# A helical minibinder against diaminohydroxyphosphoribosylaminopyrimidine deaminase

The starting design is a 92-residue minibinder that lays its first two helices against the target, diaminohydroxyphosphoribosylaminopyrimidine deaminase, mostly along one helix near the enzyme's N-terminus.

Target sequence: MDCFSPSDKLFMHQALSEGRRALPACLPNPPVGCVLVRNGQIIARGFTQAPGQPHAEAMAMTRFVGDADGVTAYVTLEPCSFHGRTPSCANALIERGIQRVFVAMLDPDPRNAGAGIRRLEEAGVEVHLGLLQAQAAGDLGRYLNQSAGAESLTPGLGA

Starting binder: NEEAKSYEFYDRLNEKAVKLLAKIFQKAEEKGLPDEEKEEELFELFEEMLEELEEVINDEDLDYETKKKKMRKIFRKYMPKIRKFLEALERQ

A model of the two together, with the target as the first chain:
């Protein structure tokens, strides 16, 4: 039995739904989704954009105005811990002031593989891993496995 | 454009369903009556509805008015089933 509340499960279901909207334009980046919740309401949504465009978390974070007090982020894949041309998603969440994050599954990319969660925790962010992990693996897994054959994934995109 | 209208309509239906589910879960918590079996049933219904709606929204052969009609029919099929859970909680 998992210990997650049904409300948290509902919001992660919504993040998964957002991620499915990313297809096919997000390819080869995985179809990640994100929702931001405050006071029991979704206040912003995001999903992986075309390559070179913002990540799901970045898209969602630009969709609301003001401080992030009381905002919880639900993201389907571990936020990336490093960056190329854009700031890492873990750092962007920290800089936006998000203090609580639910993550459905770890990014299996060895360049991340828990580092994103560690970065958030080191900054004092409350992180919960594994919410709807099986569903996230079903939605994302074929795109993460297929990208293993690709020569590169740009860190900070699609996660 | 028609794709944007289709997603706007889908988003309105989805938002209504999410609000109903959130209300059910909040009410159950307030009454001290959480029930994992009922929660699973609710999520199965919700997932089935979203799956059907997504099949409609992603059907490139359908125009907006047809998508709207189909999505409305799907919504009317599932929402009464979900509302029964709230009604049952209110009776307790």
């Amino acid at each position: 039995m998992d210990c997650f509340s049904p409300s948290d499960k509902l919001f992660m279901h919504q993040a998964l739904s957002e991620g499915r909207r990313a297809l096919p334009a997000c390819l080869p980046n995985p179809p990640v989704g994100c929702v931001l919740v405050r006071n029991g309401q979704i206040i912003a949504r995001g999903f992986t954009q075309a390559p070179g465009q913002p990540h799901a978390e970045a898209m969602a974070m630009t969709r609301f105005v003001g401080d992030a007090d009381g905002v919880t982020a639900y993201v389907t894949l571990e936020p990336c811990s490093f960056h190329g041309r854009t700031p890492s998603c873990a750092n962007a969440l920290i800089e936006r002031g998000i203090q609580r994050v639910f993550v459905a599954m770890l990014d299996p990319d060895p360049r991340n593989a828990g580092a994103g969660i560690r970065r958030l925790e080191e900054a004092g962010v409350e992180v919960h891993l594994g919410l709807l992990q099986a569903q996230a693996a079903g939605d994302l897994g074929r795109y993460l496995n297929q990208s293993a054959g690709a020569e590169s994934l740009t860190p900070g995109l699609g996660a | 454009n028609e794709e944007a209208k289709s997603y706007e309509f889908y988003d309105r239906l989805n938002e209504k369903a999410v609000k109903l589910l959130a209300k059910i879960f909040q009410k159950a918590e307030e009454k001290g009556l959480p029930d994992e079996e009922k929660e699973e049933e609710l999520f199965e219904l919700f997932e089935e509805m979203l799956e059907e709606l997504e099949e409609v929204i992603n059907d490139e052969d359908l125009d907006y008015e047809t998508k709207k009609k189909k999505m409305r029919k799907i919504f009317r099929k599932y929402m009464p089933k979900i509302r029964k859970f709230l009604e049952a909680l209110e009776r307790q």

All structures and binding effects described here come from computation; none was measured in the laboratory.

At one end of the site, binder V18, L21, F25, F43 and F46 gather around target L10, while binder E36 and E39 touch target M1 and P6, respectively. In the middle, binder Y10, N14 and E47 hydrogen-bond to target S17, Q14 and H13, in that order. At the other end, binder Y7 and D11 meet target R21, and binder E54 pairs with target R20.

## Round 1: F43V

With F43V in place, predicted binding is much weaker than for the starting design. The binder's phenylalanine spans target P6, K9, L10 and H13, whereas valine reaches only P6. The pose shifts, and binder Y7 loses target R21. The broad ring probably helps seat the whole binder.

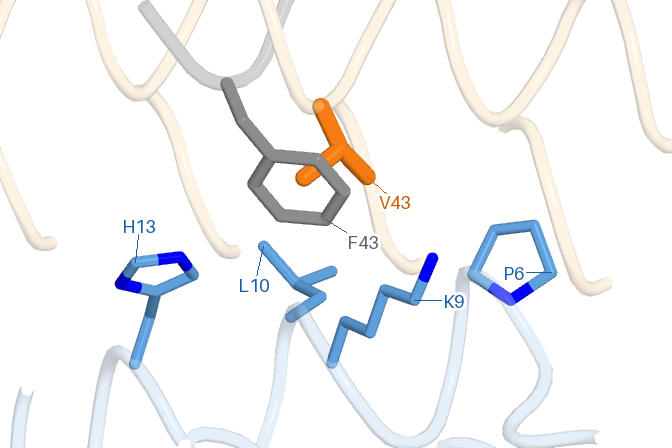
F43V beside target P6, K9, L10 and H13, with the old side chain gray, the new one orange and target residues blue. Each close-up shows one of several predicted models, with close polar atoms joined by dashes; the text counts only contacts that most of the models share.

## Round 2: Y10L

Modelled binding suffers with Y10L. Binder Y10 hydrogen-bonds to target S17, but leucine finds no lasting contact, and binder E36 now lies near the like-charged target D2. The cost could come from the missing bond, the missing ring or that repulsion.

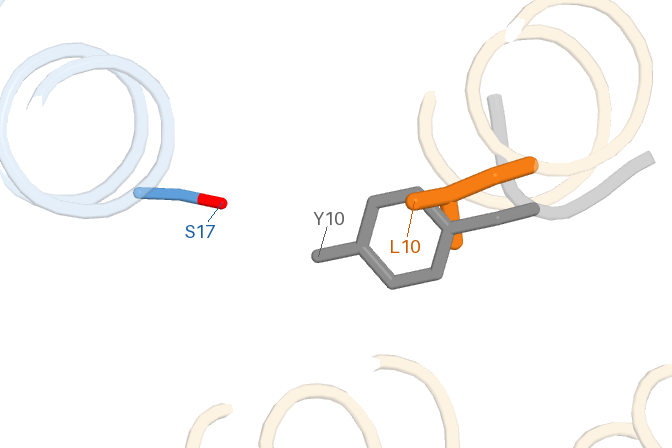
Y10L with target S17.

## Round 3: D11E/F25V/E39M

Judged against the running best, D11E/F25V/E39M gives greatly diminished predicted binding. Binder E11 keeps the salt bridge to target R21, and M39 still touches target P6. Binder V25 trades target L10 for S7, and binder V18 and F46 also let go of that leucine. Uncovering it is a plausible cause, though no single substitution can be blamed.

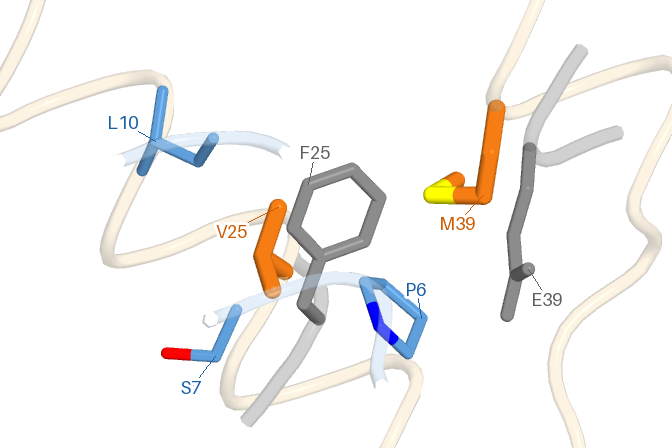
F25V and E39M near target P6, S7 and L10.

## Round 4: Y7W/Y10F

Y7W/Y10F on the binder takes computed binding up, and the pair becomes the running best. Tryptophan lies against target R21 as tyrosine did, perhaps offering the arginine a wider aromatic face. Binder F10 gives up the hydrogen bond to target S17, so that bond is evidently dispensable here.

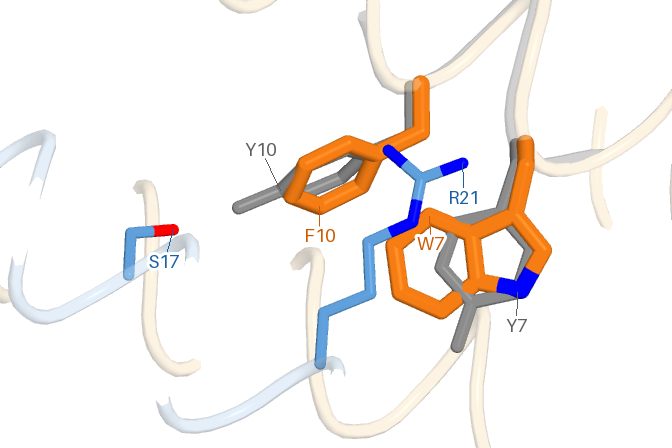
Y7W and Y10F with target S17 and R21.

## Round 5: K5M/L21I/F46L

K5M/L21I/F46L, compared with the running best, is predicted to enhance affinity, and all three are carried forward. Binder position 5 has no stable target contact before or after. Binder I21 retains the contact with target L10, while L46 only grazes target L10 and Q14, where phenylalanine sat against the leucine. These contacts do not explain the gain.

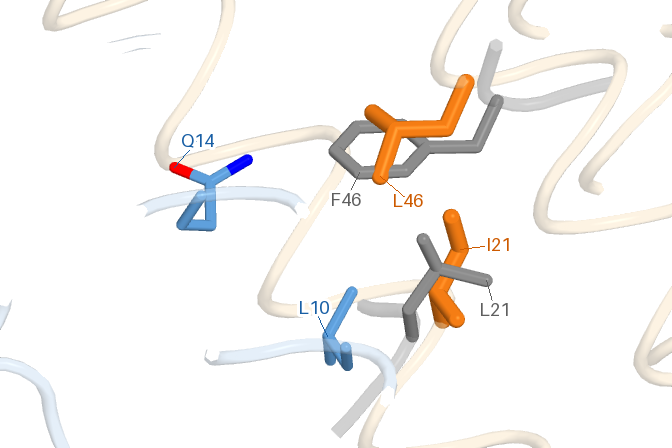
F46L and L21I near target L10 and Q14.

## Round 6: E47T/E54Q

With E47T/E54Q, binding is expected to be far weaker. In the running best, both binder glutamates form salt bridges with target R20, and E47 also hydrogen-bonds to target H13. The neutral replacements lose these interactions and the pose moves, putting T47 against target Q14 and Q54 against target Q41. The arginine seems to need an acidic partner.

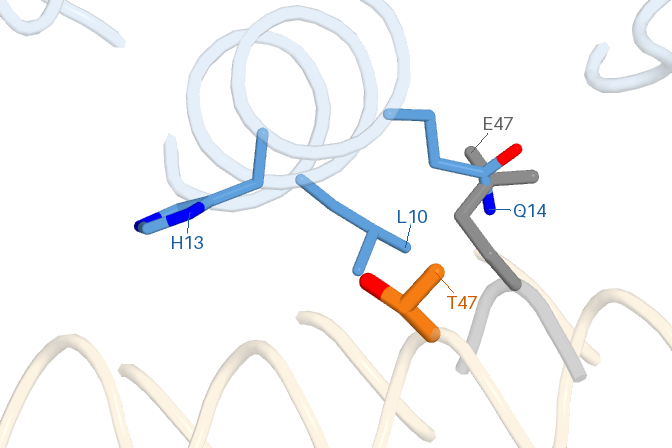
E47T with target L10, H13 and Q14, the old binder overlaid on the new pose.

## Round 7: E39L/E54K

Predicted binding suffers badly with E39L/E54K. Binder E39 previously touched target P6 and E54 paired with target R20, but the variant cannot be placed reliably. A lysine facing that arginine would turn attraction into repulsion, although the leucine may contribute too.

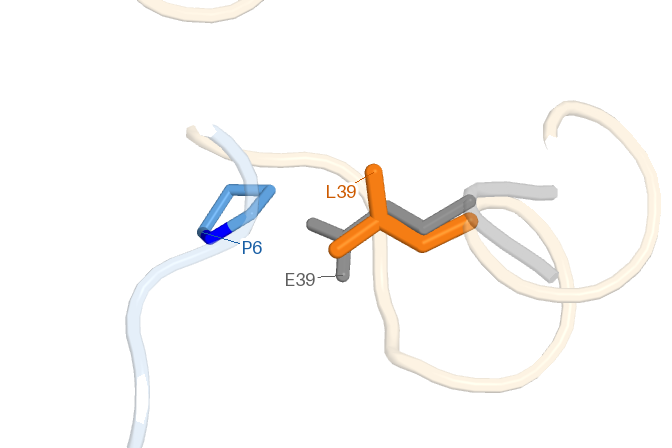
E39L beside target P6, the variant overlaid on the earlier design's pose.

## Round 8: W7D/F43S

Against the running best, W7D/F43S gives sharply diminished modelled binding, and its placement is uncertain. The binder loses the ring on target R21 and the ring spanning target P6, K9, L10 and H13. Small polar side chains presumably cannot replace that surface, even if aspartate could pair with arginine.

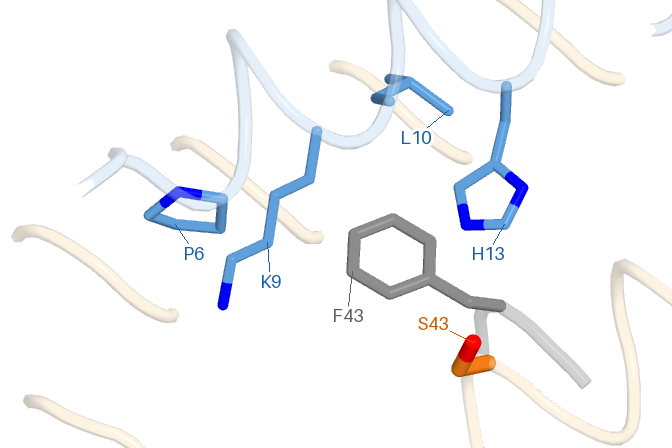
F43S with target P6, K9, L10 and H13, the variant superposed on the earlier design's pose.

## Round 9: E47K

E47K sends computed binding steeply down, leaving no dependable binding mode. The binder's glutamate engaged both target H13 and R20. Lysine cannot accept a hydrogen bond as a carboxylate does, and probably repels the arginine. This lone substitution argues that charge matters here.

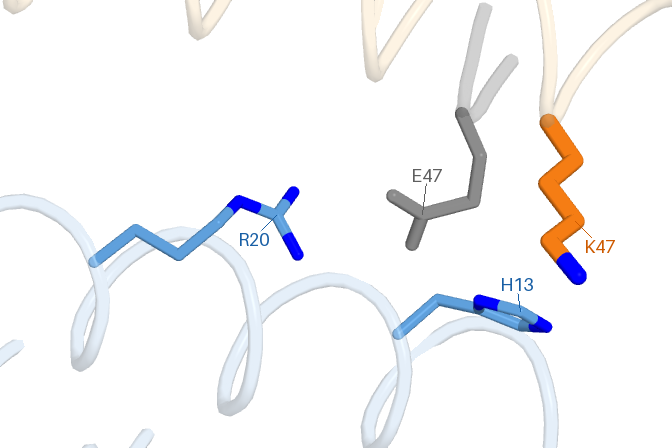
E47K near target H13 and R20, the variant overlaid on the earlier design's pose.

## Round 10: N14Q/E54F

N14Q/E54F is predicted to reduce affinity greatly, and the complex is poorly defined. The first substitution lengthens the binder amide that hydrogen-bonded to target Q14, and the second removes a salt bridge to target R20. Either could matter, though losing E54 is common to rounds 6 and 7 as well.

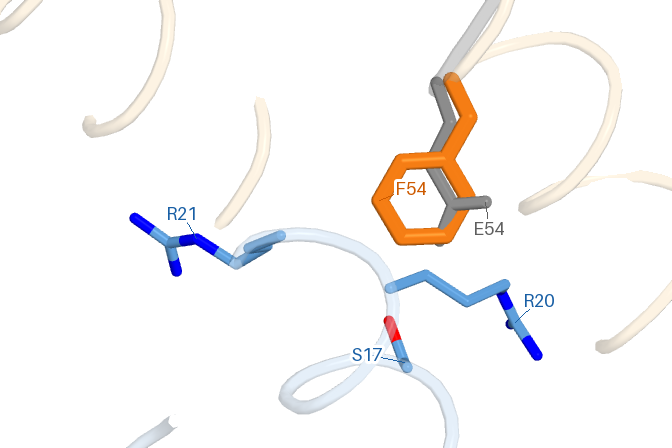
E54F with target S17, R20 and R21, the variant superposed on the earlier design's pose.

## Round 11: F43I/E47S

With F43I/E47S in place, predicted binding is much weaker, with no trustworthy arrangement on the target. Isoleucine is hydrophobic but probably lacks the reach of binder F43 from target P6 to H13. Serine is short and neutral, a poor stand-in for the glutamate serving target H13 and R20.

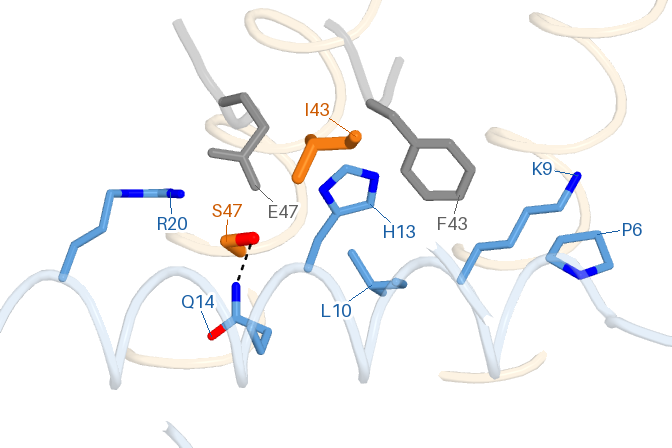
F43I and E47S among target P6, K9, L10, H13, Q14 and R20.

## Round 12: W7M

Modelled binding declines with W7M. Methionine still contacts target R21, so the difference likely lies in the kind of contact: a flat indole can stack against arginine in a way that a flexible thioether cannot.

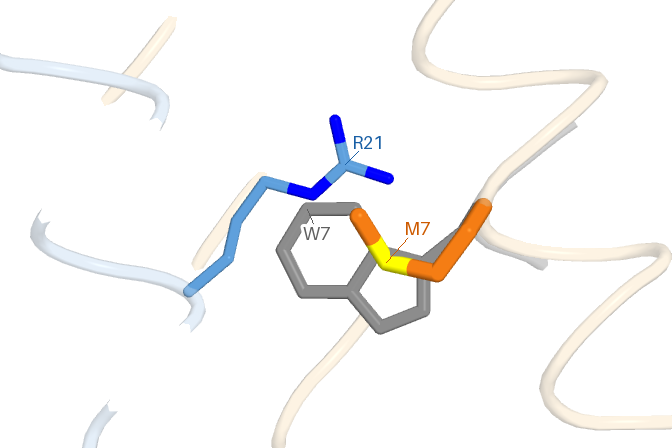
W7M beside target R21.

## Round 13: A22L

Judged against the running best, A22L confers improved predicted binding and is carried forward. The binder's alanine only brushes target L10, while leucine reaches target S7, L10 and F11. Binder F25 also picks up target S7. The larger side chain appears to fill unused space over a mostly hydrophobic patch.

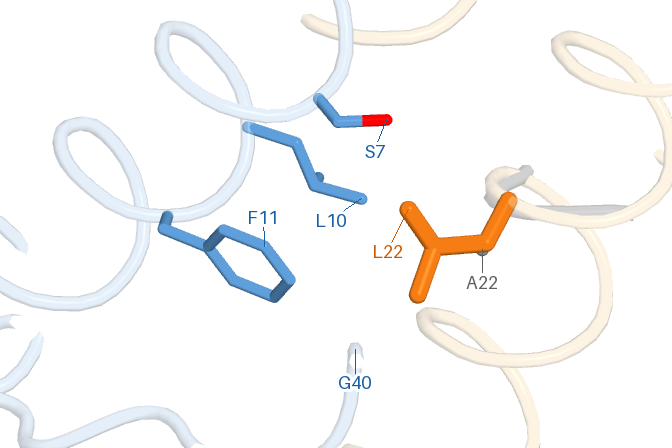
A22L with target S7, L10, F11 and G40.

## Round 14: I21P/F43Y/L50M

I21P/F43Y/L50M takes expected binding far down. Binder P21 keeps little of isoleucine's contact with target L10, and Y43 exchanges target H13 for P6. Binder M50 meets target L10 and H13, where leucine skimmed target Q14 and S17. The pose shifts, moving binder W7 from target R21 to L23 and P24 and breaking binder N14's hydrogen bond. Proline may distort the first helix, but its effect is not isolated.

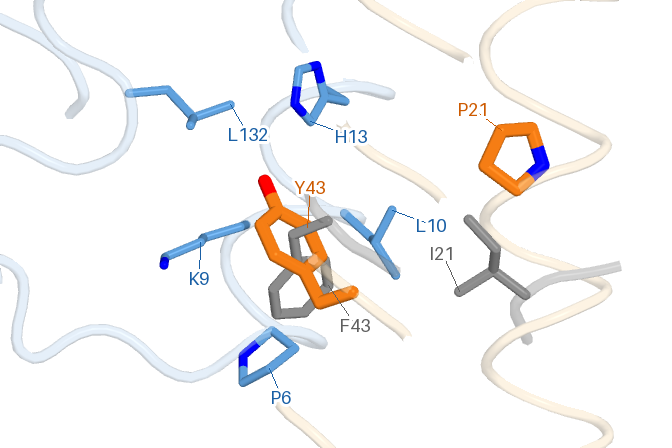
F43Y and I21P with target P6, K9, L10, H13 and L132, the old binder overlaid on the new pose.

## Round 15: V18L/E39W/F43E

V18L/E39W/F43E is predicted to reduce affinity severely. In an altered pose, binder L18 keeps target Q14 but swaps L10 for I42, and W39 loses target P6 without finding another steady partner. Binder E43 touches only target P6, abandoning K9, L10 and H13. A carboxylate seems ill suited to the surface the phenyl ring covered.

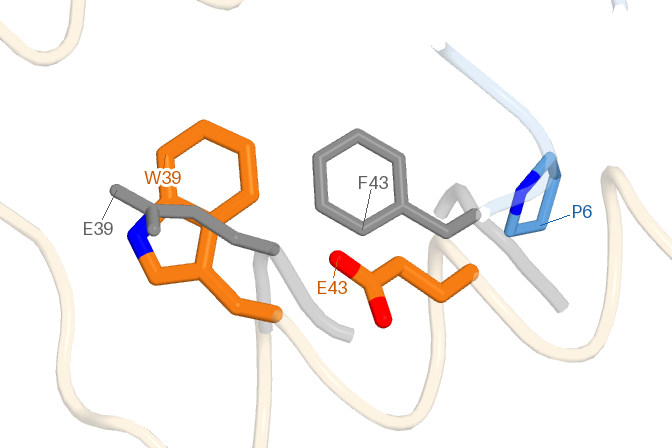
F43E and E39W near target P6, the old binder overlaid on the new pose.

## Round 16: F10Y/L53F

With F10Y/L53F, computed binding is about the same, and the running best stands. Binder Y10, like the phenylalanine, only grazes target S17, without recovering the original hydrogen bond. Binder position 53 makes no persistent target contact with either side chain.

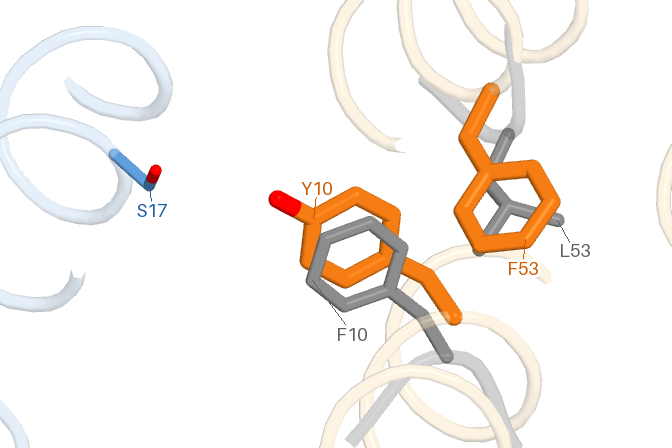
F10Y and L53F with target S17.

## What this target wants from a binder

The overall best is the round 13 design, carrying K5M/Y7W/Y10F/L21I/A22L/F46L. It is predicted to bind far better than the start, through a confidently modelled interface.

Final binder: NEEAMSWEFFDRLNEKAVKLILKIFQKAEEKGLPDEEKEEELFELLEEMLEELEEVINDEDLDYETKKKKMRKIFRKYMPKIRKFLEALERQ

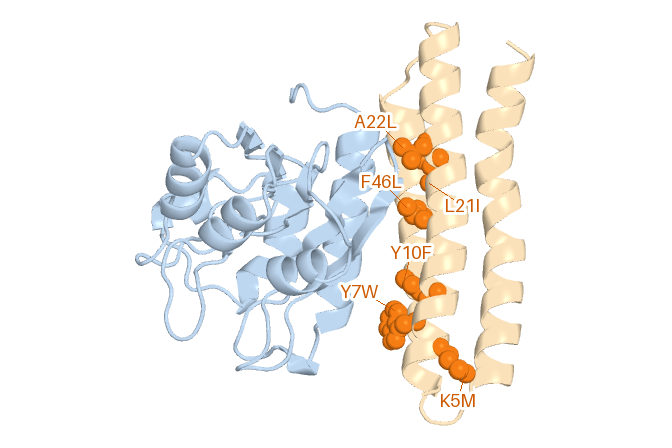
The whole final complex, with the target pale blue, the binder pale orange and side chains that differ from the start as orange spheres.

The predictions favor a hydrophobic cluster around target L10, supplied by binder V18, I21, L22, F25 and F43. Leucine at 22 extends it to target S7 and F11, and is the one gain traceable to a single substitution. Phenylalanine is favored at 43: every variant replacing it fares much worse, though only valine was tried alone.

Toward the target's arginines, the models favor binder glutamates at 47 and 54 for R20, and tryptophan at 7 for R21, which also pairs with binder D11. The evidence for E54 comes only from combined substitutions. Binder N14 retains its hydrogen bond to target Q14, while binder position 10 appears to suit an aromatic ring, with or without a hydroxyl.

The predictions argue against shrinking the rings at binder positions 7 and 43, uncovering target L10, putting proline into the first helix, and neutralizing or reversing the charges that face target R20.